# Substitutions in a nanobody against a helix-turn-helix protein

The target is a helix-turn-helix type 11 domain-containing protein from an Erysipelotrichaceae bacterium, possibly a single domain of it: MNLIILNRLKKGRENAVKKDELMAITNLKERAVINEIAYLRAVGVPILSNTQEGGYYLPGTKEEAEDYIRSMDSRAKKIFTSSKATKQWLKDNGYYEQQELF

The starting nanobody (VHH) is: QVQLVESGGGLVQAGASLRLSCAASGSLDGILILQMGWYRQAPGKQRELVAAIPPKIGRTNYADSVKGRFTISRDRAKNMVYLQMNSLKPEDTAVYYCNFILFSGGTPSQSWGQGTQVTVSS

Predicted starting complex, target first:
């Protein structure tokens, strides 16, 4: 577990820590930082991110957490939608059968 | 505050087994456990990680010197962590410490037990 990253994170969007700063203090490459953030989220740390300005932070207000949840829910819906055509292609080409029993 | 209490240490012969237990007490309200583990410290040496286990998702880790002989496990309902130590060797002689990594929405902290002595005679 990388406590260096977790210790640097601050509450509130104004205190977001950029990915480049996390790379510098850990001496990790970009993908390794992203993977460590993903692991911290998986064990339950509520790490928020700003898709437009970038950076990682902890919730400072209810609204920050709710905004992040809405953003992530929207992205999840788009991800599921993007797979529909490929799932349909698999069915159309006879690779999947009897998927409608549930 | 979370308090950790180890038990199960003792004096045993080489080749024997011991099982260490760690109980967490105190309030866990608003506290996330990120990792549970066992460390040990032999006289004149630095404290070293023996084994660590995540509370839900993640990887169990072992020191190379104990792989295949020691097994860490947990009781999710009771916030207990265990260390089964098999095929004990004199070099396993140390004080064994329970450790939790905790998070309450700010800076992470660590909680440590007072330690339990394990002595393995040849």
């Amino acid at each position: 577990m990388n406590l260096i990253i977790l210790n640097r994170l601050k509450k509130g969007r104004e205190n977001a820590v950029k990915k480049d700063e996390l790379m510098a203090i850990t001496n990790l490459k970009e993908r390794a930082v992203i993977n460590e953030i993903a692991y911290l989220r998986a064990v339950g740390v509520p790490i928020l991110s700003n898709t437009q300005e970038g950076g990682y932070y902890l919730p400072g207000t209810k609204e920050e957490a709710e905004d992040y949840i809405r953003s992530m829910d929207s992205r999840a819906k788009k991800i599921f939608t993007s797979s529909k055509a490929t799932k349909q292609w698999l069915k159309d080409n006879g690779y999947y059968e009897q998927q409608e029993l549930f | 505050q979370v308090q950790l209490v180890e038990s199960g240490g003792g004096l045993v012969q080489a080749g024997a087994s011991l099982r260490l237990s760690c109980a967490a007490s105190g309030s866990l309200d608003g506290i996330l456990i990120l990792q549970m583990g066992w460390y040990r410290q032999a006289p004149g040496k630095q404290r070293e990680l023996v084994a660590a286990i995540p509370p839900k998702i993640g990887r169990t880790n072992y020191a190379d010197s104990v792989k295949g002989r020691f097994t860490i496990s947990r009781d999710r309902a009771k916030n207990m962590v265990y260390l089964q130590m098999n095929s004990l060797k004199p070099e396993d002689t140390a004080v064994y410490y329970c450790n939790f990594i905790l998070f309450s929405g700010g800076t992470p902290s660590q909680s440590w037990g007072q330690g339990t002595q394990v002595t393995v005679s040849s």

The site is largely hydrophobic, taking in target Met1, helical Leu3, Leu6 and Asn7, the stretch from Tyr39 to Pro46, and strand residue Leu58. Initially, the binder meets it with Leu32, Leu34 and Gln35 of CDR1 and Ile101, Phe103 and Pro108 of CDR3. Numbering is sequential along each chain.

Every structure and outcome here comes from computation, with no affinity measured. Each candidate modifies the working design, the best so far, and is compared with it.

## 1. Pro54Ala

Binder Pro54, in CDR2, grazes target Tyr39. With alanine there, the candidate is expected to be a stronger binder and becomes the working design. Ala54 lightly touches target Tyr39 and Val43. Binder Leu34 and Lys56 gain contact with target Val43, and binder Ile57 with target Ala42, although binder Pro108 leaves target Leu3. Removing the rigid ring may let CDR2 settle against the helix.

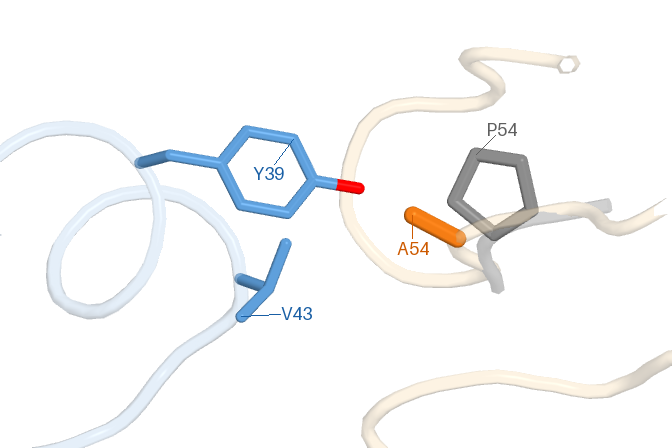
Pro54Ala beside target Tyr39 and Val43, with the old side chain gray, the new one orange and target residues blue. Dashes in these pictures mark polar contacts in a single prediction; only those that persist from model to model count as bonds in the text.

## 2. Lys56Val

In CDR2, binder Lys56 rests against target Val43. Valine leaves the prediction about level and is not kept. The Val43 contact survives, suggesting that it needs no positive charge. Elsewhere, one contact returns while others lapse, including a hydrogen bond from the binder's Gly105 backbone to target Lys11.

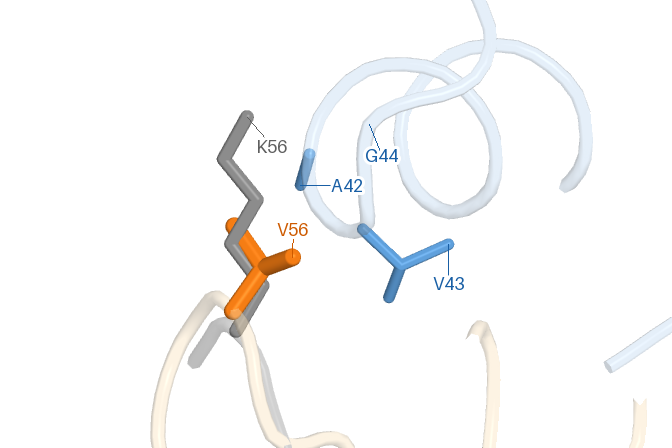
Lys56Val near target Ala42, Val43 and Gly44.

## 3. Phe103Gln

The ring of binder Phe103 lies against target Val45, Pro46 and Leu58. Substituting glutamine is expected to hurt, so phenylalanine stays. Gln103 only skims those residues and target Gly44, probably because a flexible, polar side chain covers this hydrophobic patch poorly.

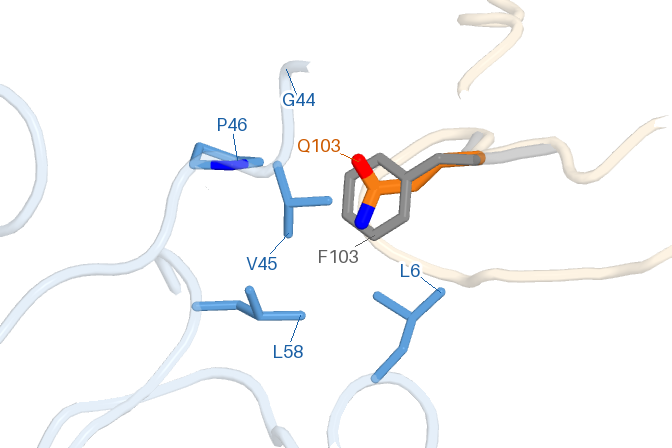
Phe103Gln among target Leu6, Val45, Pro46 and Leu58.

## 4. Lys56Pro

Proline replaces binder Lys56, the neighbor of target Val43. This candidate comes out behind in the prediction and is dropped. Pro56 still meets Val43, so contacts do not explain the loss. Since valine is tolerated, proline's backbone constraint is a plausible cause.

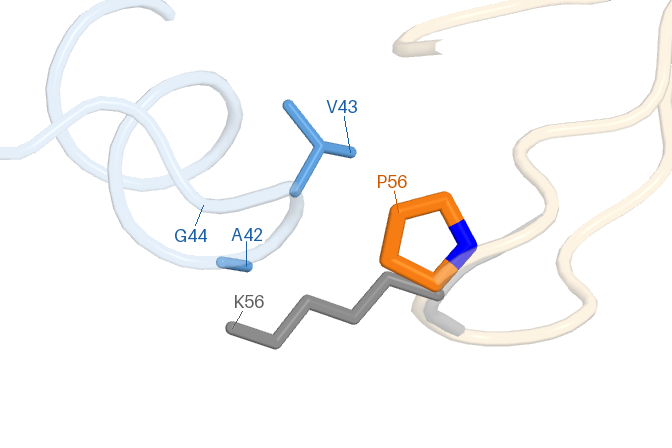
Lys56Pro alongside target Ala42, Val43 and Gly44.

## 5. Leu32Arg and Leu34Lys

Binder Leu32 sits against target Gly44, while binder Leu34 spans target Met1, Val43 and Val45. With arginine and lysine in their places, the candidate is expected to be a much weaker binder and is discarded. No reliable bound arrangement emerges. Burying charge against nonpolar surface is probably costly, though neither substitution can be singled out.

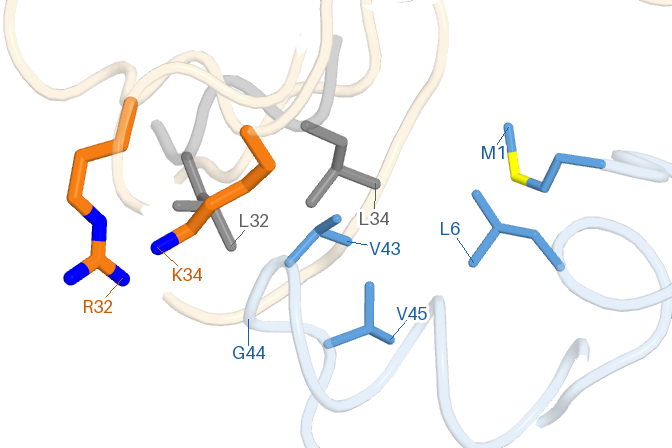
Leu32Arg and Leu34Lys with target Met1, Val43, Gly44 and Val45.

## 6. Leu32Thr and Gly106Leu

Threonine replaces binder Leu32 at target Gly44, and leucine replaces binder Gly106, which brushes target Lys11 and Leu58. The pair is expected to help, and both enter the working design.

Thr32 only grazes target Val43 and Gly44, while binder Leu34 extends to Gly44. Leu106 lies against target Lys11, perhaps using the hydrocarbon part of that side chain. Binder Pro108 regains target Leu3, and binder Gly105 loses its hydrogen bond. The credit cannot be divided between the substitutions.

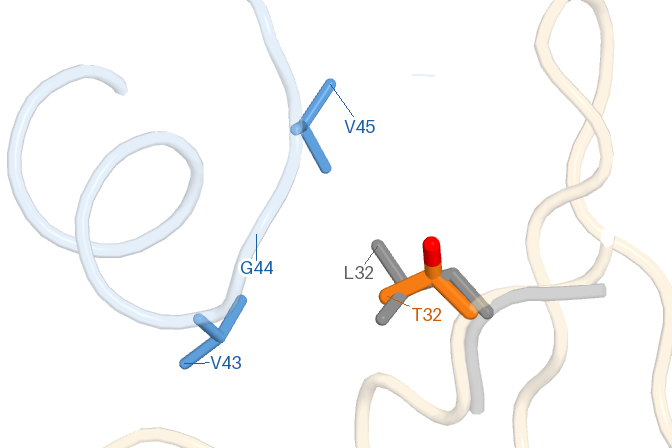
Leu32Thr next to target Val43, Gly44 and Val45.

## 7. Gln35Tyr

Binder Gln35 now makes only slight contact with target Met1. Tyrosine puts the candidate far behind in the prediction and is rejected. Yet Tyr35 meets Met1 more fully, and binder Ile57 gains target Tyr39. These added contacts leave the decline unexplained.

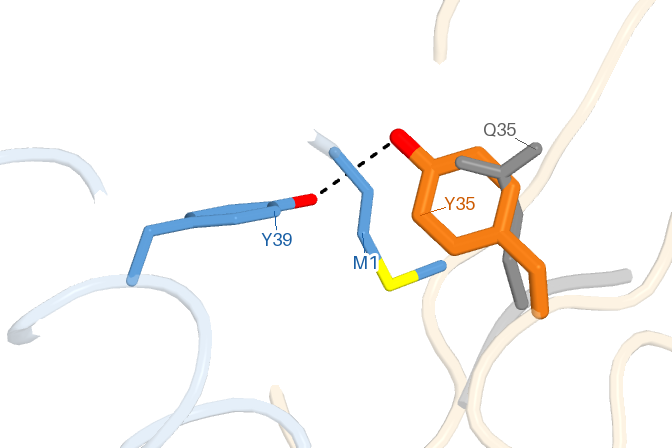
Gln35Tyr with target Met1 and Tyr39.

## 8. Thr32Ile and Pro108Asp

Binder Thr32 skims target Val43 and Gly44, and binder Pro108 lies along target Leu3, Leu6 and Asn7. Changing them to isoleucine and aspartate is expected to hurt considerably, and neither is kept.

Ile32 rests on target Gly44, but binder Leu34 loses that contact and binder Ile57 loses target Val43. Asp108 hydrogen-bonds to target Asn7 while remaining against both leucines. A carboxylate in such nonpolar surroundings may cost more than the bond returns, though Ile32 could also be responsible.

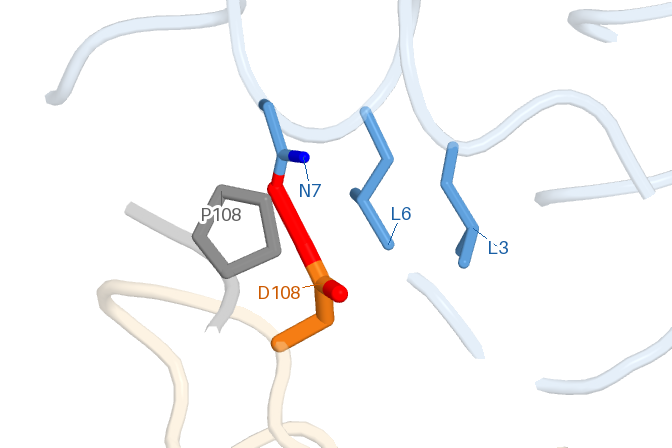
Pro108Asp beside target Leu3, Leu6 and Asn7.

## 9. Lys56Tyr and Gly105Glu

Tyrosine replaces binder Lys56 at target Val43, and glutamate replaces binder Gly105, which lightly touches target Lys11 and Leu58. The candidate is expected to be a weaker binder and is set aside. The pose shifts, leaving Tyr56 only grazing Val43 and Glu105 only grazing Lys11, with no evident salt bridge. Binder Leu106 gains target Pro59, and binder Pro108 loses target Leu3. Either substitution could drive the shift.

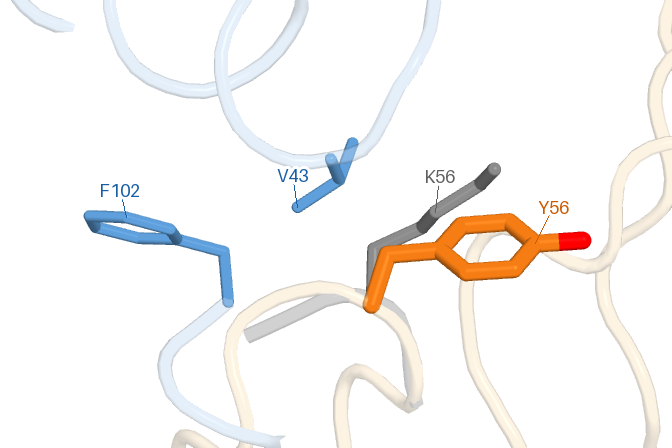
Lys56Tyr with target Val43 and Phe102, the old binder laid onto the new pose.

## 10. Ile57Thr and Phe103Tyr

Binder Ile57 covers target Ala42 and Val43, while binder Phe103 contacts target Leu6, Val45 and Leu58. Threonine and tyrosine at these positions come out far behind in the prediction and are not adopted. Thr57 retains only Ala42, and Tyr103 meets target Val45 and Pro46 but loses both leucines. Each puts a hydroxyl into a hydrophobic contact, so either or both may contribute.

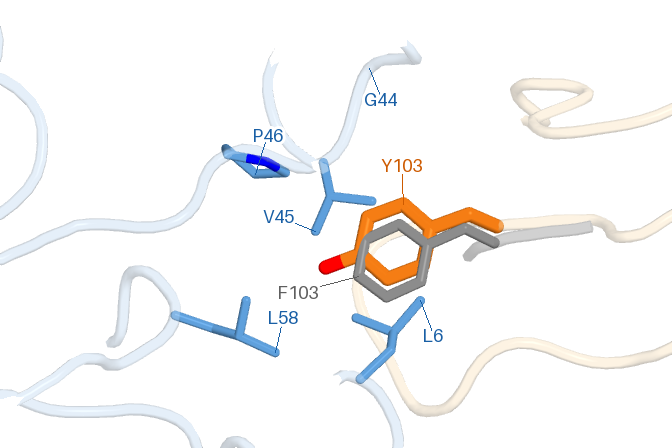
Phe103Tyr among target Leu6, Val45, Pro46 and Leu58.

## 11. Ile57Trp

Tryptophan takes the place of binder Ile57 against target Ala42 and Val43. The substitution is expected to hurt badly, so isoleucine remains. The binder can no longer be placed with confidence, suggesting that the indole is too bulky for this spot.

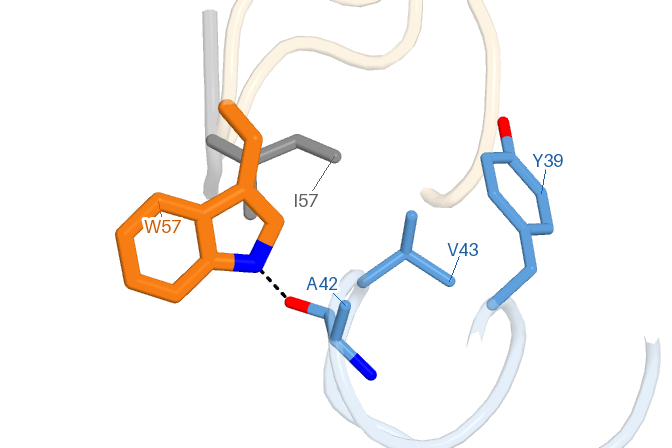
Ile57Trp near target Tyr39, Ala42 and Val43.

## 12. Ile101Asp and Gly105Leu

Binder Ile101, against target Met1 and Leu3, becomes aspartate, and binder Gly105, close to target Lys11 and Leu58, becomes leucine. The prediction is essentially unchanged, and the working design stands. Asp101 keeps only Met1, and Leu105 has no consistent target partner. Binder Leu106 gains target Pro59, while binder Pro108 loses target Leu3 and Asn7. Both substitutions may be neutral, or their effects may cancel.

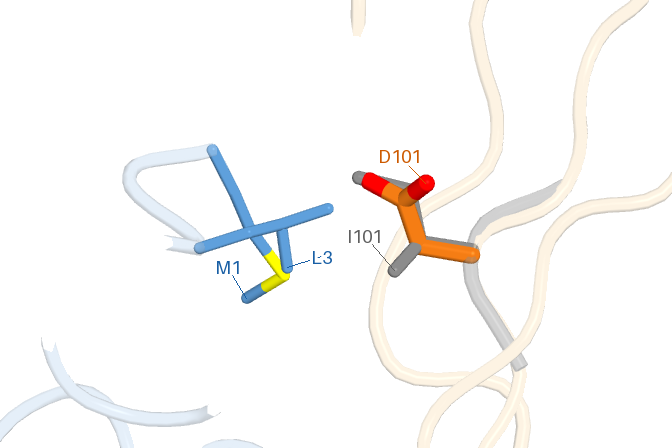
Ile101Asp beside target Met1 and Leu3.

## 13. Gln35Val

Valine replaces binder Gln35 at the edge of target Met1. The result is expected to be a weaker binder and is not retained. Like tyrosine, valine increases contact with Met1, and binder Ile57 again reaches target Tyr39. Since both a large and a small replacement lose ground, glutamine may serve a role that target contacts do not reveal.

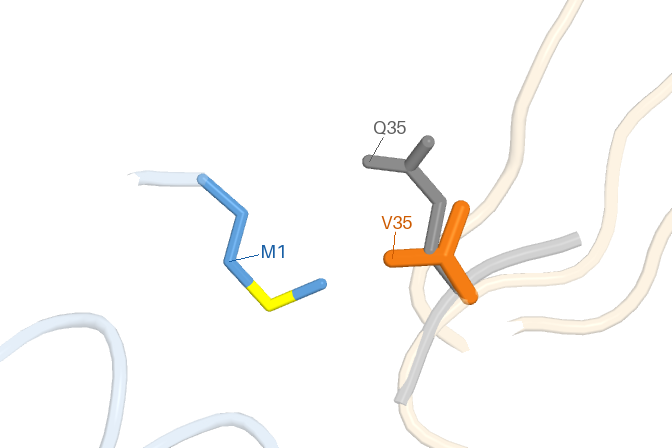
Gln35Val next to target Met1.

## 14. Gly105Arg

Binder Gly105, still brushing target Lys11 and Leu58, becomes arginine. The candidate comes out ahead in the prediction and is the new working design. Arg105 has no steady contact with the target, but neighboring Leu106 gains target Leu58 and Pro59, while binder Pro108 leaves target Leu3.

The benefit is probably indirect, perhaps through the shape of CDR3. Leu106 also reaches Pro59 in the glutamate and leucine candidates, but gains Leu58 only here.

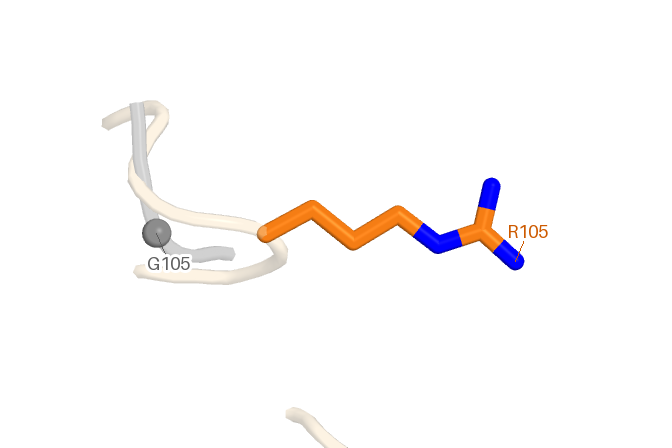
Gly105Arg, with no target residue close enough to be drawn.

## 15. Leu34Ile

Binder Leu34 bridges target Met1, Val43, Gly44 and Val45. Its isomer isoleucine is expected to hurt and is not carried forward. Ile34 holds Met1 and Val43 but loses Gly44 and Val45. Branching nearer the backbone appears to fit less well, despite similar hydrophobicity.

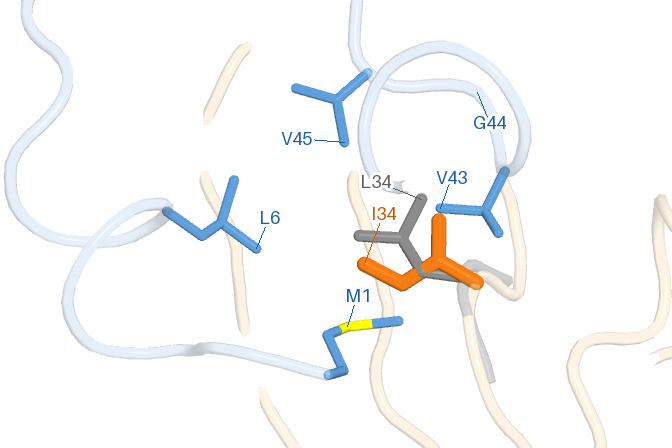
Leu34Ile among target Met1, Val43, Gly44 and Val45.

## 16. Lys56Arg

Arginine replaces binder Lys56 against target Val43. The candidate roughly ties in the prediction, so lysine stays. Arg56 adds target Gly44 without evident benefit. As with valine, maintaining the Val43 contact without constraining the backbone seems sufficient.

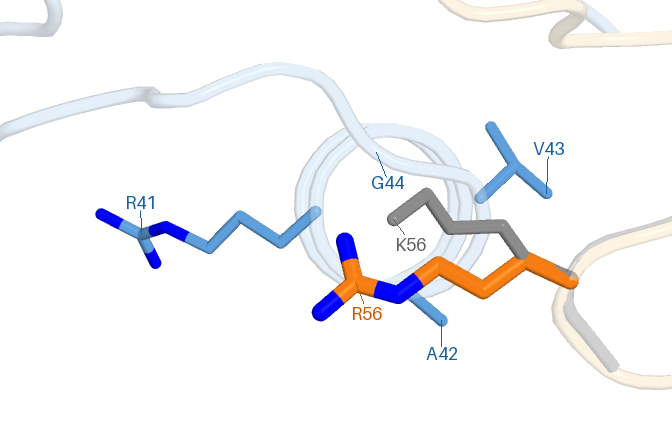
Lys56Arg near target Arg41, Val43 and Gly44.

## 17. Gln35Tyr and Ala54Leu

Binder Gln35 grazes target Met1, and binder Ala54 grazes target Tyr39 and Val43. With tyrosine and leucine there, the candidate is expected to be a far weaker binder and is dropped. Both new side chains meet those partners more fully, but binder Ile57 loses target Val43. Leu54 may crowd it, although Gln35Tyr alone produces a large decline, leaving leucine's effect uncertain.

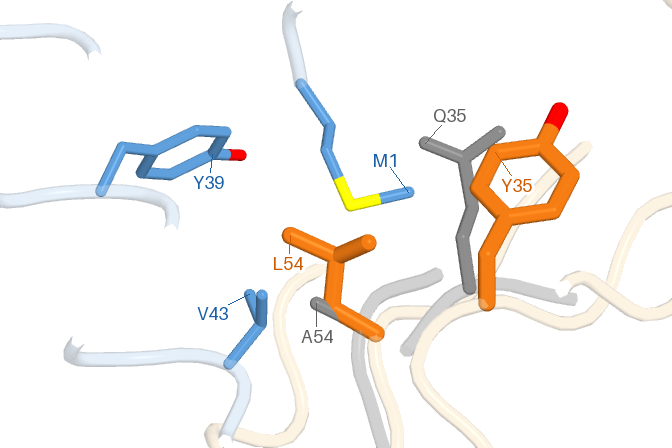
Ala54Leu and Gln35Tyr with target Met1, Tyr39 and Val43.

## The final design and the target's preferences

The best design is candidate 14, carrying Leu32Thr, Pro54Ala, Gly105Arg and Gly106Leu: QVQLVESGGGLVQAGASLRLSCAASGSLDGITILQMGWYRQAPGKQRELVAAIAPKIGRTNYADSVKGRFTISRDRAKNMVYLQMNSLKPEDTAVYYCNFILFSRLTPSQSWGQGTQVTVSS

It is expected to be a much stronger binder than the start, with a moderately confident predicted interface.

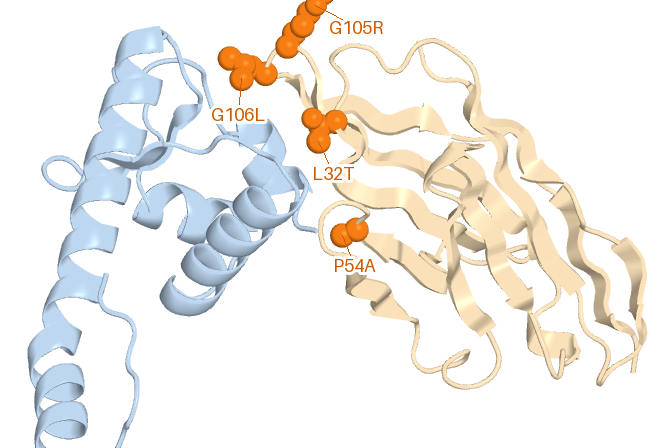
The final complex, with the target pale blue, the binder pale orange and side chains that differ from the start as orange spheres.

The predictions favor closely fitted hydrophobic side chains at the center: binder Leu34 across target Met1 and Val43 to Val45, Ile57 against target Tyr39, Ala42 and Val43, and Phe103 over target Leu6, Val45, Pro46 and Leu58. Binder Leu106, at target Lys11, Leu58 and Pro59, and Pro108, at target Leu6 and Asn7, extend this surface, though neither is tested alone.

Binder Ile101 contacts target Met1 and Leu3 but may be replaceable, and binder Arg59 lies against target Tyr39, untested. At binder position 56, lysine, arginine and valine serve about equally against target Val43. The predictions also favor glutamine at binder position 35, alanine over proline at 54, and arginine over glycine at 105.

On the binder, they disfavor isoleucine at 34, proline at 56, tryptophan at 57 and glutamine at 103. Paired substitutions further caution against charge at 32, 34 or 108 and hydroxyls at 57 or 103. Extra contact alone does not ensure a better prediction, as tyrosine and valine at 35 show.